# Side chains for an acidic sheet: a minibinder against a DUF4333 protein

How can a helix grip a β-sheet surface where small nonpolar patches lie among many acidic side chains? Covering the patches releases water, but burying the neighboring charges without partners costs energy. This site, on a DUF4333 domain-containing protein from Corynebacterium, poses that problem to a 73-residue helical minibinder. Every structure and binding outcome here is computed, and none is measured.

Target sequence: MSVSRTSAAVGVFALALFVGGCSTSADLGGTYTKVESAGEESLTSTLTIDGGDCTLHHVAEPENVEADEACTVDGDNLIFTADSAETRLPVTQTDEGDLRIGLGDGELYQKSH

Starting binder: NLNNIIMDANKELKKAFEKVKHLPKKEVFDILKIEADDLYDEAVKNHPDLSEYDAKLIKLITLKYIFKLLKQI

The predicted pose of the binder on its target:
Amino acid sequence: MSVSRTSAAVGVFALALFVGGCSTSADLGGTYTKVESAGEESLTSTLTIDGGDCTLHHVAEPENVEADEACTVDGDNLIFTADSAETRLPVTQTDEGDLRIGLGDGELYQKSH
Amino acid sequence: NLNNIIMDANKELKKAFEKVKHLPKKEVFDILKIEADDLYDEAVKNHPDLSEYDAKLIKLITLKYIFKLLKQI
Repeated sequence: MSVSRTSAAVGVFALALFVGGCSTSADLGGTYTKVESAGEESLTSTLTIDGGDCTLHHVAEPENVEADEACTVDGDNLIFTADSAETRLPVTQTDEGDLRIGLGDGELYQKSH
Repeated sequence: NLNNIIMDANKELKKAFEKVKHLPKKEVFDILKIEADDLYDEAVKNHPDLSEYDAKLIKLITLKYIFKLLKQI
């Protein structure tokens, strides 16, 4: 294995001293909620992001059914793995700090507080 | 497998949606929910080896799909 080589990489590494740039990696951290309802039925989806990991928790009422989906954060995408398949969903943060998740305009998840 | 069961169910929900999407949103939801319940019963009948957890996932994901369809109205 292979790490392997030393390159004469005289890159531009000295510019990493930007204060704002050094601390932006946690921008998505938090808890975000989407509630959908029709009649007496509701589906609440709660996304919790902590660092590079996330969990999406669903609760349907009145059926009282719930389950989790684990995910990871990779840049501007959430990565979900199920049945050995990987699904990548784009994520966009709004000016209010909410998240829009998915293709197109996405689905709005409101930041909880 | 579970993904195929869910994909087939959501495909049937899409077909039903296209037939009824001109109706008021509440009626569309009621019709799609009845269809999803029927699809769930058929899935459990045709796949007796489904775990209780996987059956719950069918319910949750098909319901989530119904709400996604309703947003198009």

Each step makes one or two swaps in the parent, the best design so far, which is replaced only by a variant that ranks higher. Residues belong to the binder unless marked as the target's.

## K56F/K71A

Problem: In helix 3, K56 rests on target V65, and K71 lies near the similarly charged target K34. Does K56F/K71A improve predicted affinity?

Solution: No, it drops sharply, and no reliable pose emerges. Neither swap can be blamed individually.

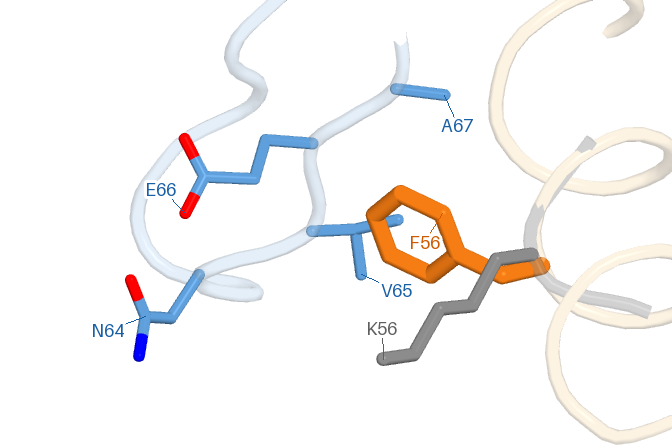
K56F overlaid on the parent's pose, with the old side chain gray, the new one orange, and target N64, V65, E66 and A67 blue. Each close-up shows one of several predicted models, with close polar atoms joined by dashes; the text follows the consensus of the predictions, so the two can differ.

## K26Q

Problem: K26, in helix 2, has no lasting target contact. Does predicted binding go down after K26Q?

Solution: No, it goes up, and K26Q is carried forward. Q26 hydrogen-bonds to the backbone of target G39, probably anchoring helix 2 to that loop.

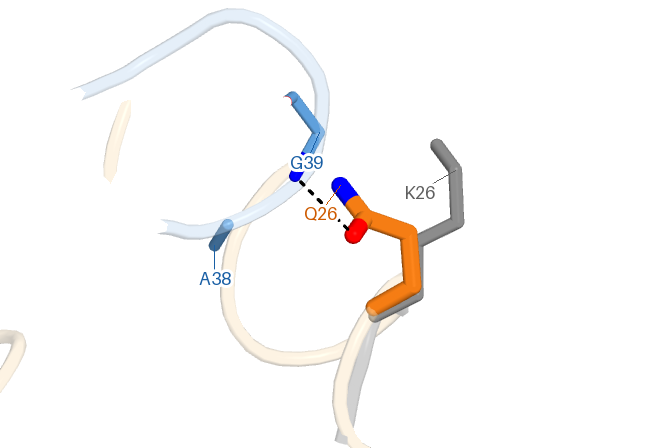
K26Q beside target A38 and G39.

## L60S

Problem: L60, in helix 3, nestles against target H58, A60, V65, E66 and A67. Does L60S give the target a stronger predicted partner?

Solution: No, a much weaker one, with no dependable pose. Serine is probably too small and polar to cover this patch.

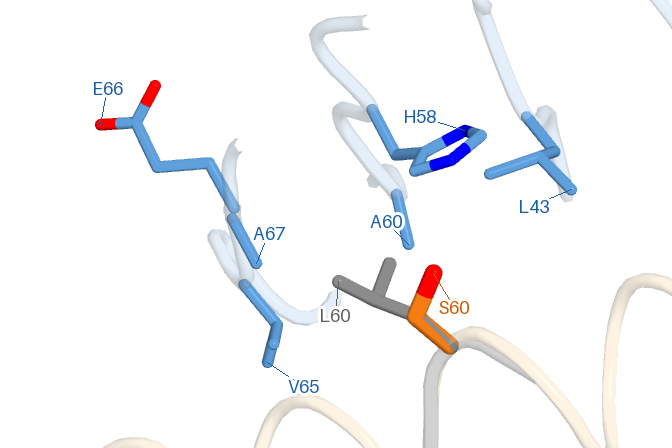
L60S overlaid on the parent's pose, near target H58, V65 and A67.

## F67L

Problem: F67, in helix 3, covers target E36, S37, A38 and L43. Would F67L make modelled binding worse or better?

Solution: Far worse, and the binder's placement becomes uncertain. Leucine stays nonpolar but may lack the ring's breadth across these strands.

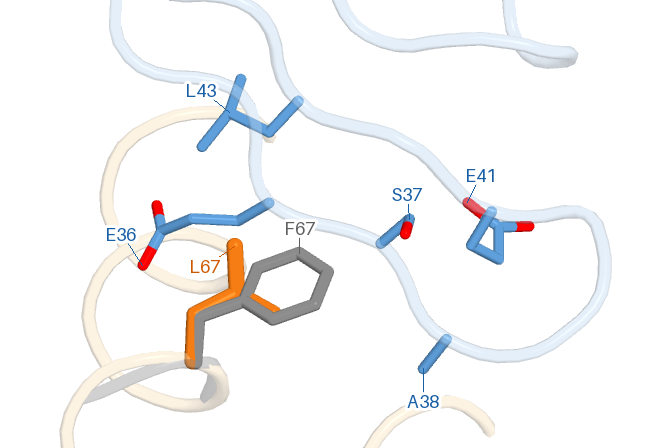
F67L overlaid on the parent's pose, near target E36, S37, A38 and L43.

## L63T

Problem: L63, in helix 3, grazes target S42, L43 and A60. Does L63T retain, exceed or fall short of the parent's predicted binding?

Solution: It falls short. T63 keeps no stable contact, suggesting that leucine's reach matters even where contact is light.

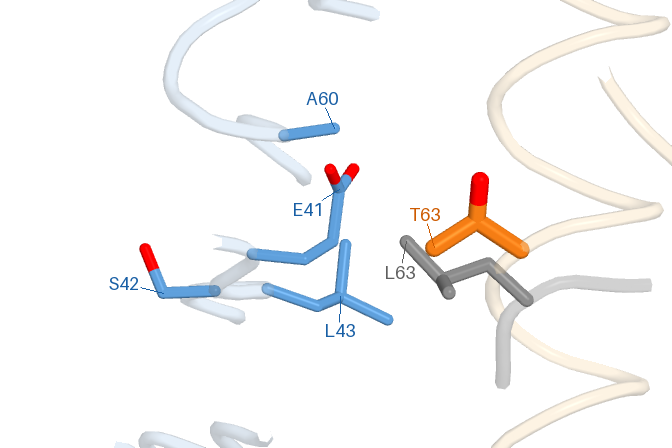
L63T beside target S42, L43 and A60.

## F29N

Problem: F29, in helix 2, lies against target A38 and E41. Is predicted binding tighter or looser after F29N?

Solution: Much looser, without a credible pose. A small polar amide probably cannot replace the ring's nonpolar surface.

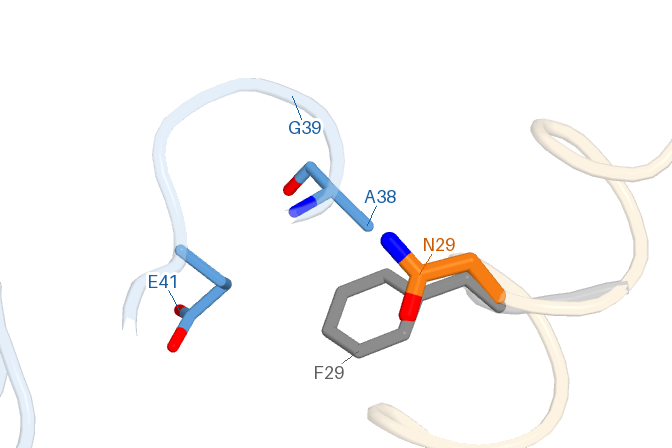
F29N overlaid on the parent's pose, near target A38, G39 and E41.

## F67N

Problem: F67 spans target E36, S37, A38 and L43. Does F67N improve computed affinity?

Solution: No, it drops steeply, leaving the pose unresolved. Nonpolar and polar replacements both lose, pointing to a need for the ring's size and flatness.

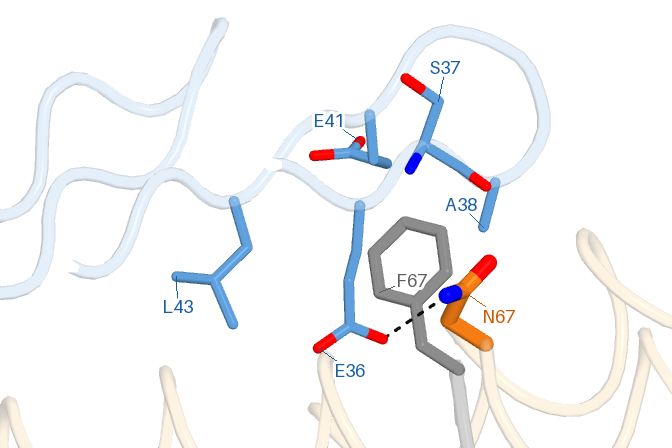
F67N beside target E36, S37, A38 and L43.

## F29V

Problem: F29 contacts target A38 and E41. Does predicted binding go down after F29V?

Solution: Yes, a long way, and no trustworthy pose is found. Nonpolar character alone seems insufficient, and valine may be too short.

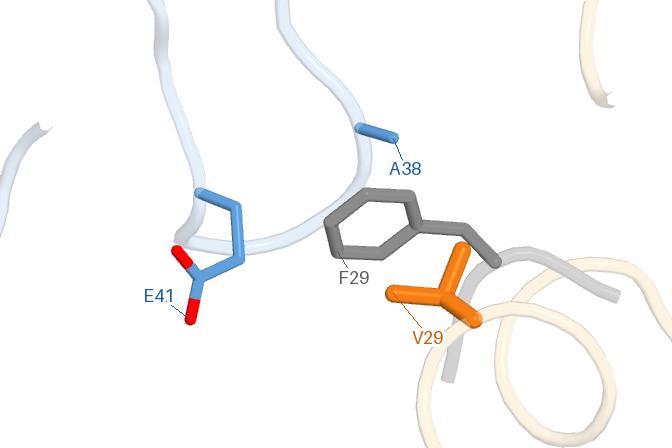
F29V beside target A38 and E41.

## K59G

Problem: K59, in helix 3, brushes target V65. Does K59G make a stronger predicted partner?

Solution: No, a weaker one. G59 loses that contact, and glycine's flexibility may also destabilize the helix.

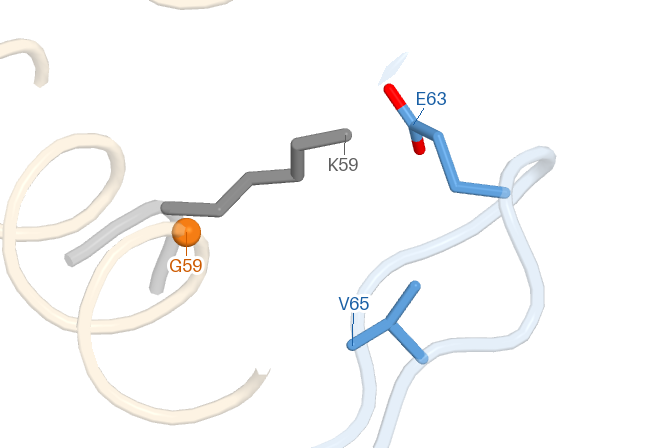
K59G beside target E63 and V65.

## L57M

Problem: L57, in helix 3, only just reaches target A67. Would L57M make modelled binding worse or better?

Solution: Far better, and L57M joins the parent. M57 lies against target E69, although L60 loses target A60. Methionine's longer, flexible chain probably reaches surface that leucine cannot.

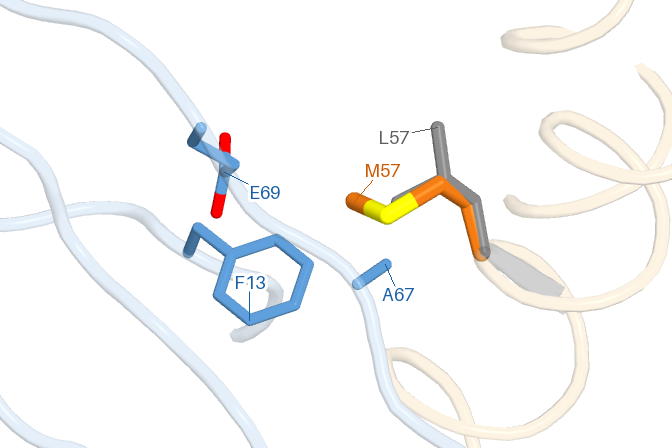
L57M near target F13, A67 and E69, with the old binder overlaid on the new pose.

## K64I

Problem: K64, in helix 3, touches target L43 and sits near the positive target K34. Does K64I retain, exceed or fall short of the parent's predicted binding?

Solution: It falls far short. I64 contacts target L43 and H58, and the binder shifts. The repulsion is gone, but a branched nonpolar group may fit this partly charged spot poorly.

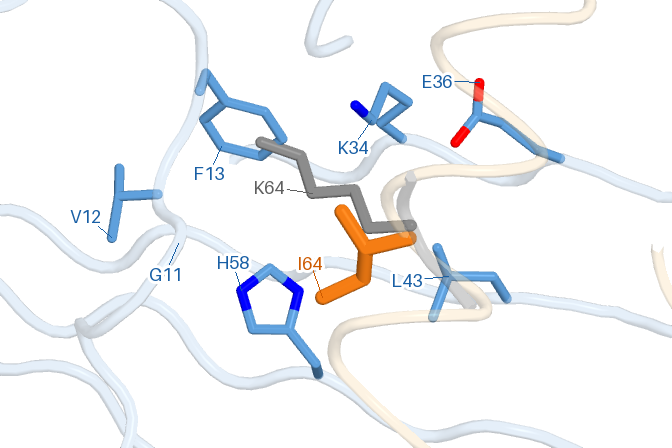
K64I beside target K34, E36, L43 and H58.

## F29L

Problem: F29 still rests on target A38 and E41. Is predicted binding tighter or looser after F29L?

Solution: Neither, really, so the parent stays. L29 keeps both contacts, apparently filling enough of the ring's space. K33 trades its salt bridge with target E63 for target E40 and E41, K64 pairs with target E36, and Q26 loses its hydrogen bond.

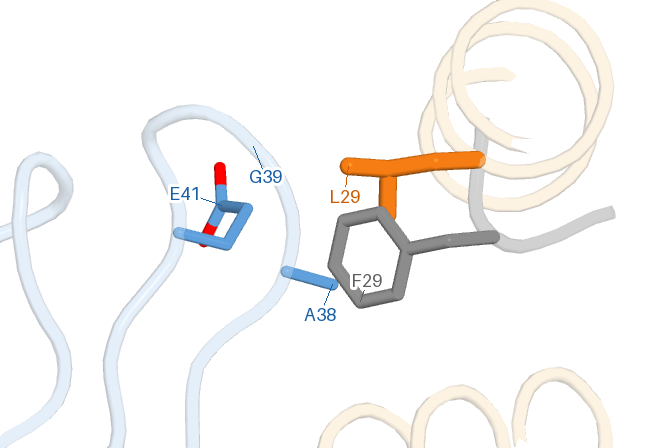
F29L beside target A38, G39 and E41.

## N3F

Problem: N3, in helix 1, makes no consistent target contact. Does N3F improve predicted affinity?

Solution: No, it holds about steady. F3 finds no lasting contact either, which likely explains the indifference.

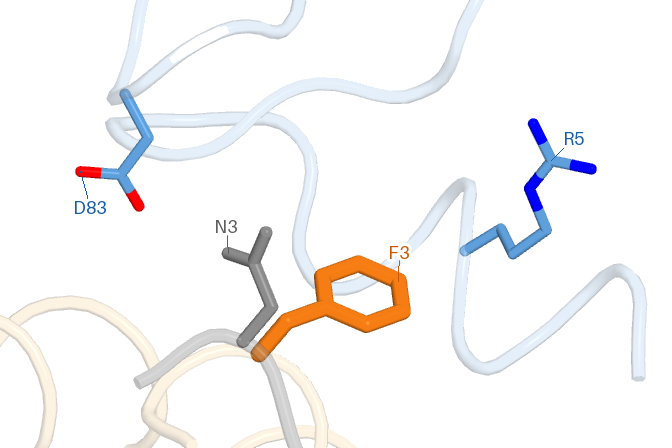
N3F with target R5 and D83.

## F29I

Problem: F29 covers target A38 and E41. Does modelled binding go down after F29I?

Solution: Yes, sharply. I29 keeps only target A38. The Q26 hydrogen bond disappears, as do salt bridges from K33 to target E63 and K71 to target E36. New contacts, from K33 to target E41 and F67 to target E41 and S42, do not compensate. Since leucine is tolerated, branching at the β-carbon, shared by isoleucine and valine, may be the obstacle.

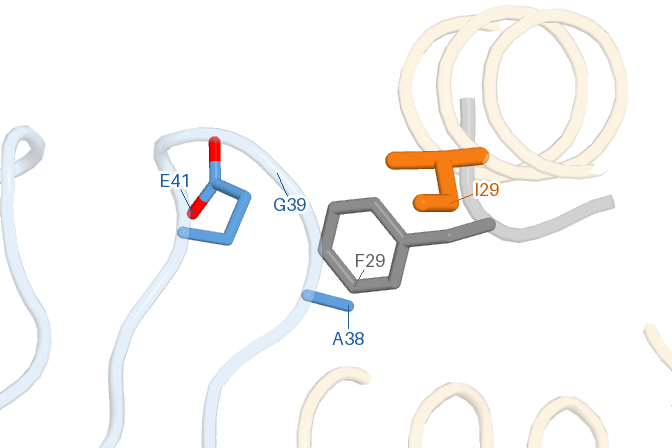
F29I beside target A38, G39 and E41.

## L63V

Problem: L63 now presses on target L43. Does L63V give the target a stronger predicted partner?

Solution: No, a much weaker one. V63 meets target E41 in a shifted pose. Y53 loses target A67 and D68, M57 slides from target E69 to A67, and K64 engages target H58. Like threonine, valine is short and β-branched, and probably cannot seat the helix as leucine does.

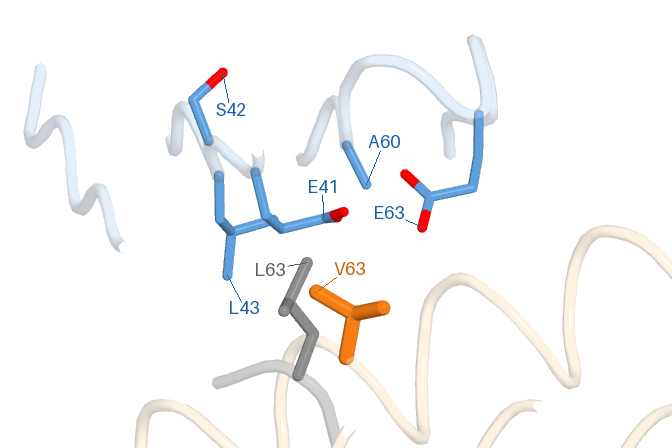
L63V beside target E41, S42 and L43.

## L60I/I61K

Problem: In helix 3, L60 contacts target H58, V65, E66 and A67, while I61 has no regular partner. Would L60I/I61K make predicted binding worse or better?

Solution: Better, and both swaps are kept. I60 holds target H58, V65 and A67, and K61 forms a salt bridge with target E69. Preserved packing plus charge pairing is a plausible explanation, but the two contributions cannot be separated.

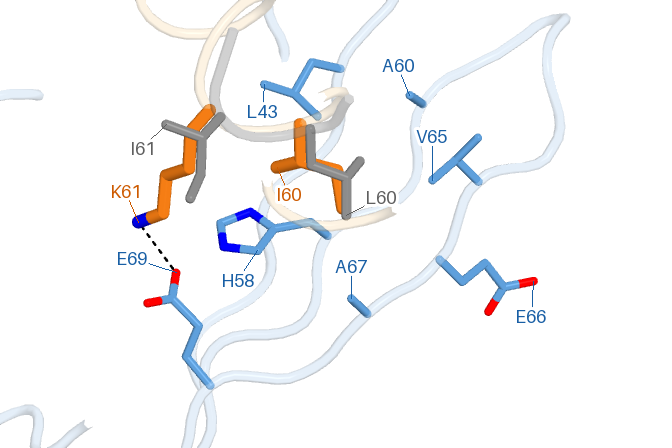
L60I/I61K beside target H58, V65, A67 and E69.

## K64D

Problem: K64 still touches target L43, close to the like charge of target K34. Does K64D retain, exceed or fall short of the parent's computed binding?

Solution: It exceeds it, and K64D is carried forward. D64 keeps target L43 and forms a salt bridge with target K34. Elsewhere, K56 hydrogen-bonds to the backbone of target E66, L63 meets target L43, and K68 meets target E107. Aspartate likely helps by turning repulsion into attraction, which isoleucine cannot do.

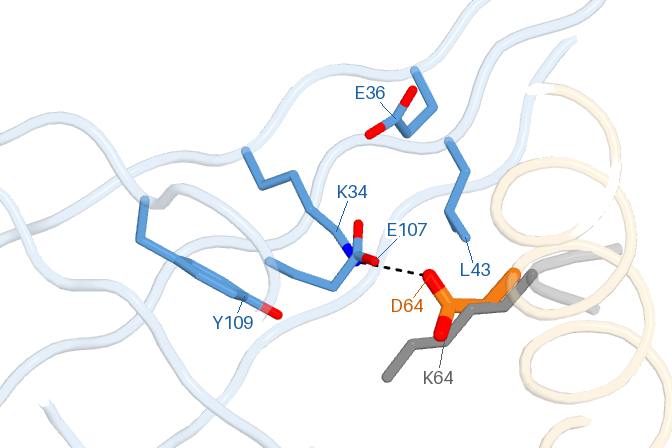
K64D beside target K34, L43 and E107.

## N3L

Problem: N3 now skims target A82 and D83. Is predicted binding tighter or looser after N3L?

Solution: Neither, really, so the swap is not kept. L3 settles against both, and its backbone hydrogen-bonds to target D83. These added contacts do not explain the level result.

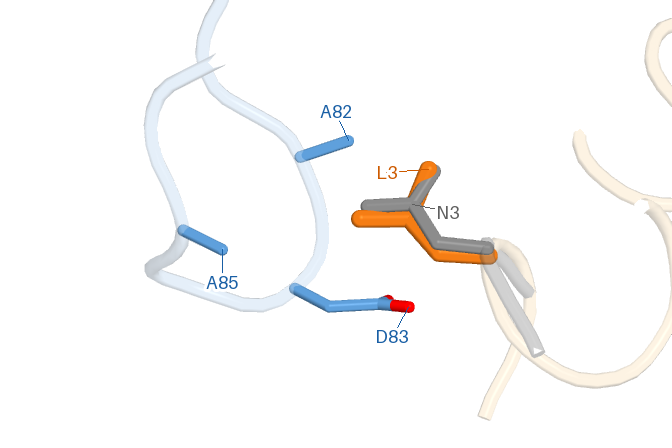
N3L beside target A82, D83 and A85.

## N1P/N10Q

Problem: N1, at the binder's tip, lightly touches target D83, while N10, in helix 1, has no persistent contact. Does N1P/N10Q improve predicted affinity?

Solution: No, it is about steady, and the parent stays. P1 rests on target D83, Q10 remains unengaged, and N3 hydrogen-bonds to the backbone of target A82. Extra contacts at this edge seem to add little.

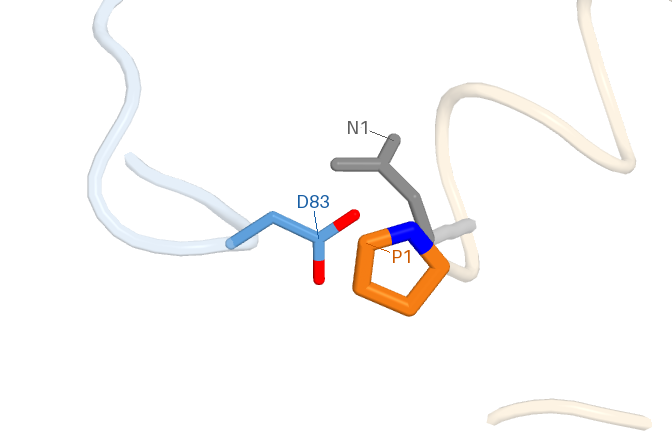
N1P beside target D83.

## K26Q/L57M/L60I/I61K/K64D

The best design in the series carries these swaps and ranks far above the start in predicted binding, with a confidently modelled interface.

Final binder: NLNNIIMDANKELKKAFEKVKHLPKQEVFDILKIEADDLYDEAVKNHPDLSEYDAKMIKIKTLDYIFKLLKQI

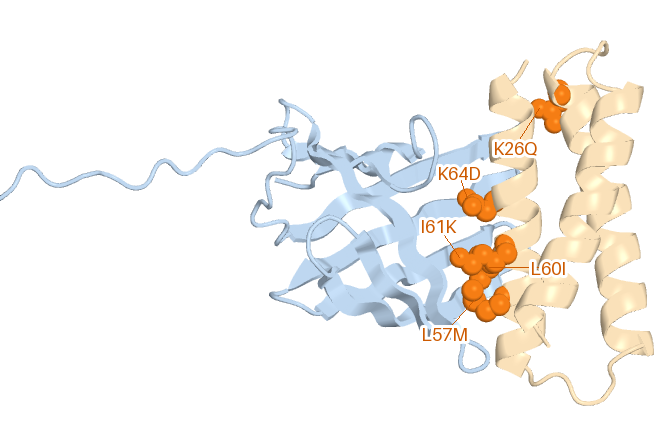
The final complex, with the target pale blue, the binder pale orange, and side chains that differ from the start as orange spheres.

## What this target wants

The predictions favor a nonpolar core along helix 3: phenylalanine at 67 over target E36, S37 and L43, leucine at 63 against target L43, and leucine or isoleucine at 60 over target H58, V65 and A67. Methionine at 57 extends the packing to target E69. In helix 2, they favor phenylalanine or leucine at 29 and glutamine at 26.

Around that core, they favor matching local charges. Aspartate at 64 faces target K34 despite the site's overall acidity, while lysine at 61, tested only alongside L60I, faces target E69.

They disfavor small polar residues at 29, 60 and 67, leucine at 67, β-branching at 29 and 63, isoleucine at 64, glycine at 59, and the K56F/K71A pair. The swaps tried near the binder's N-terminus make little predicted difference.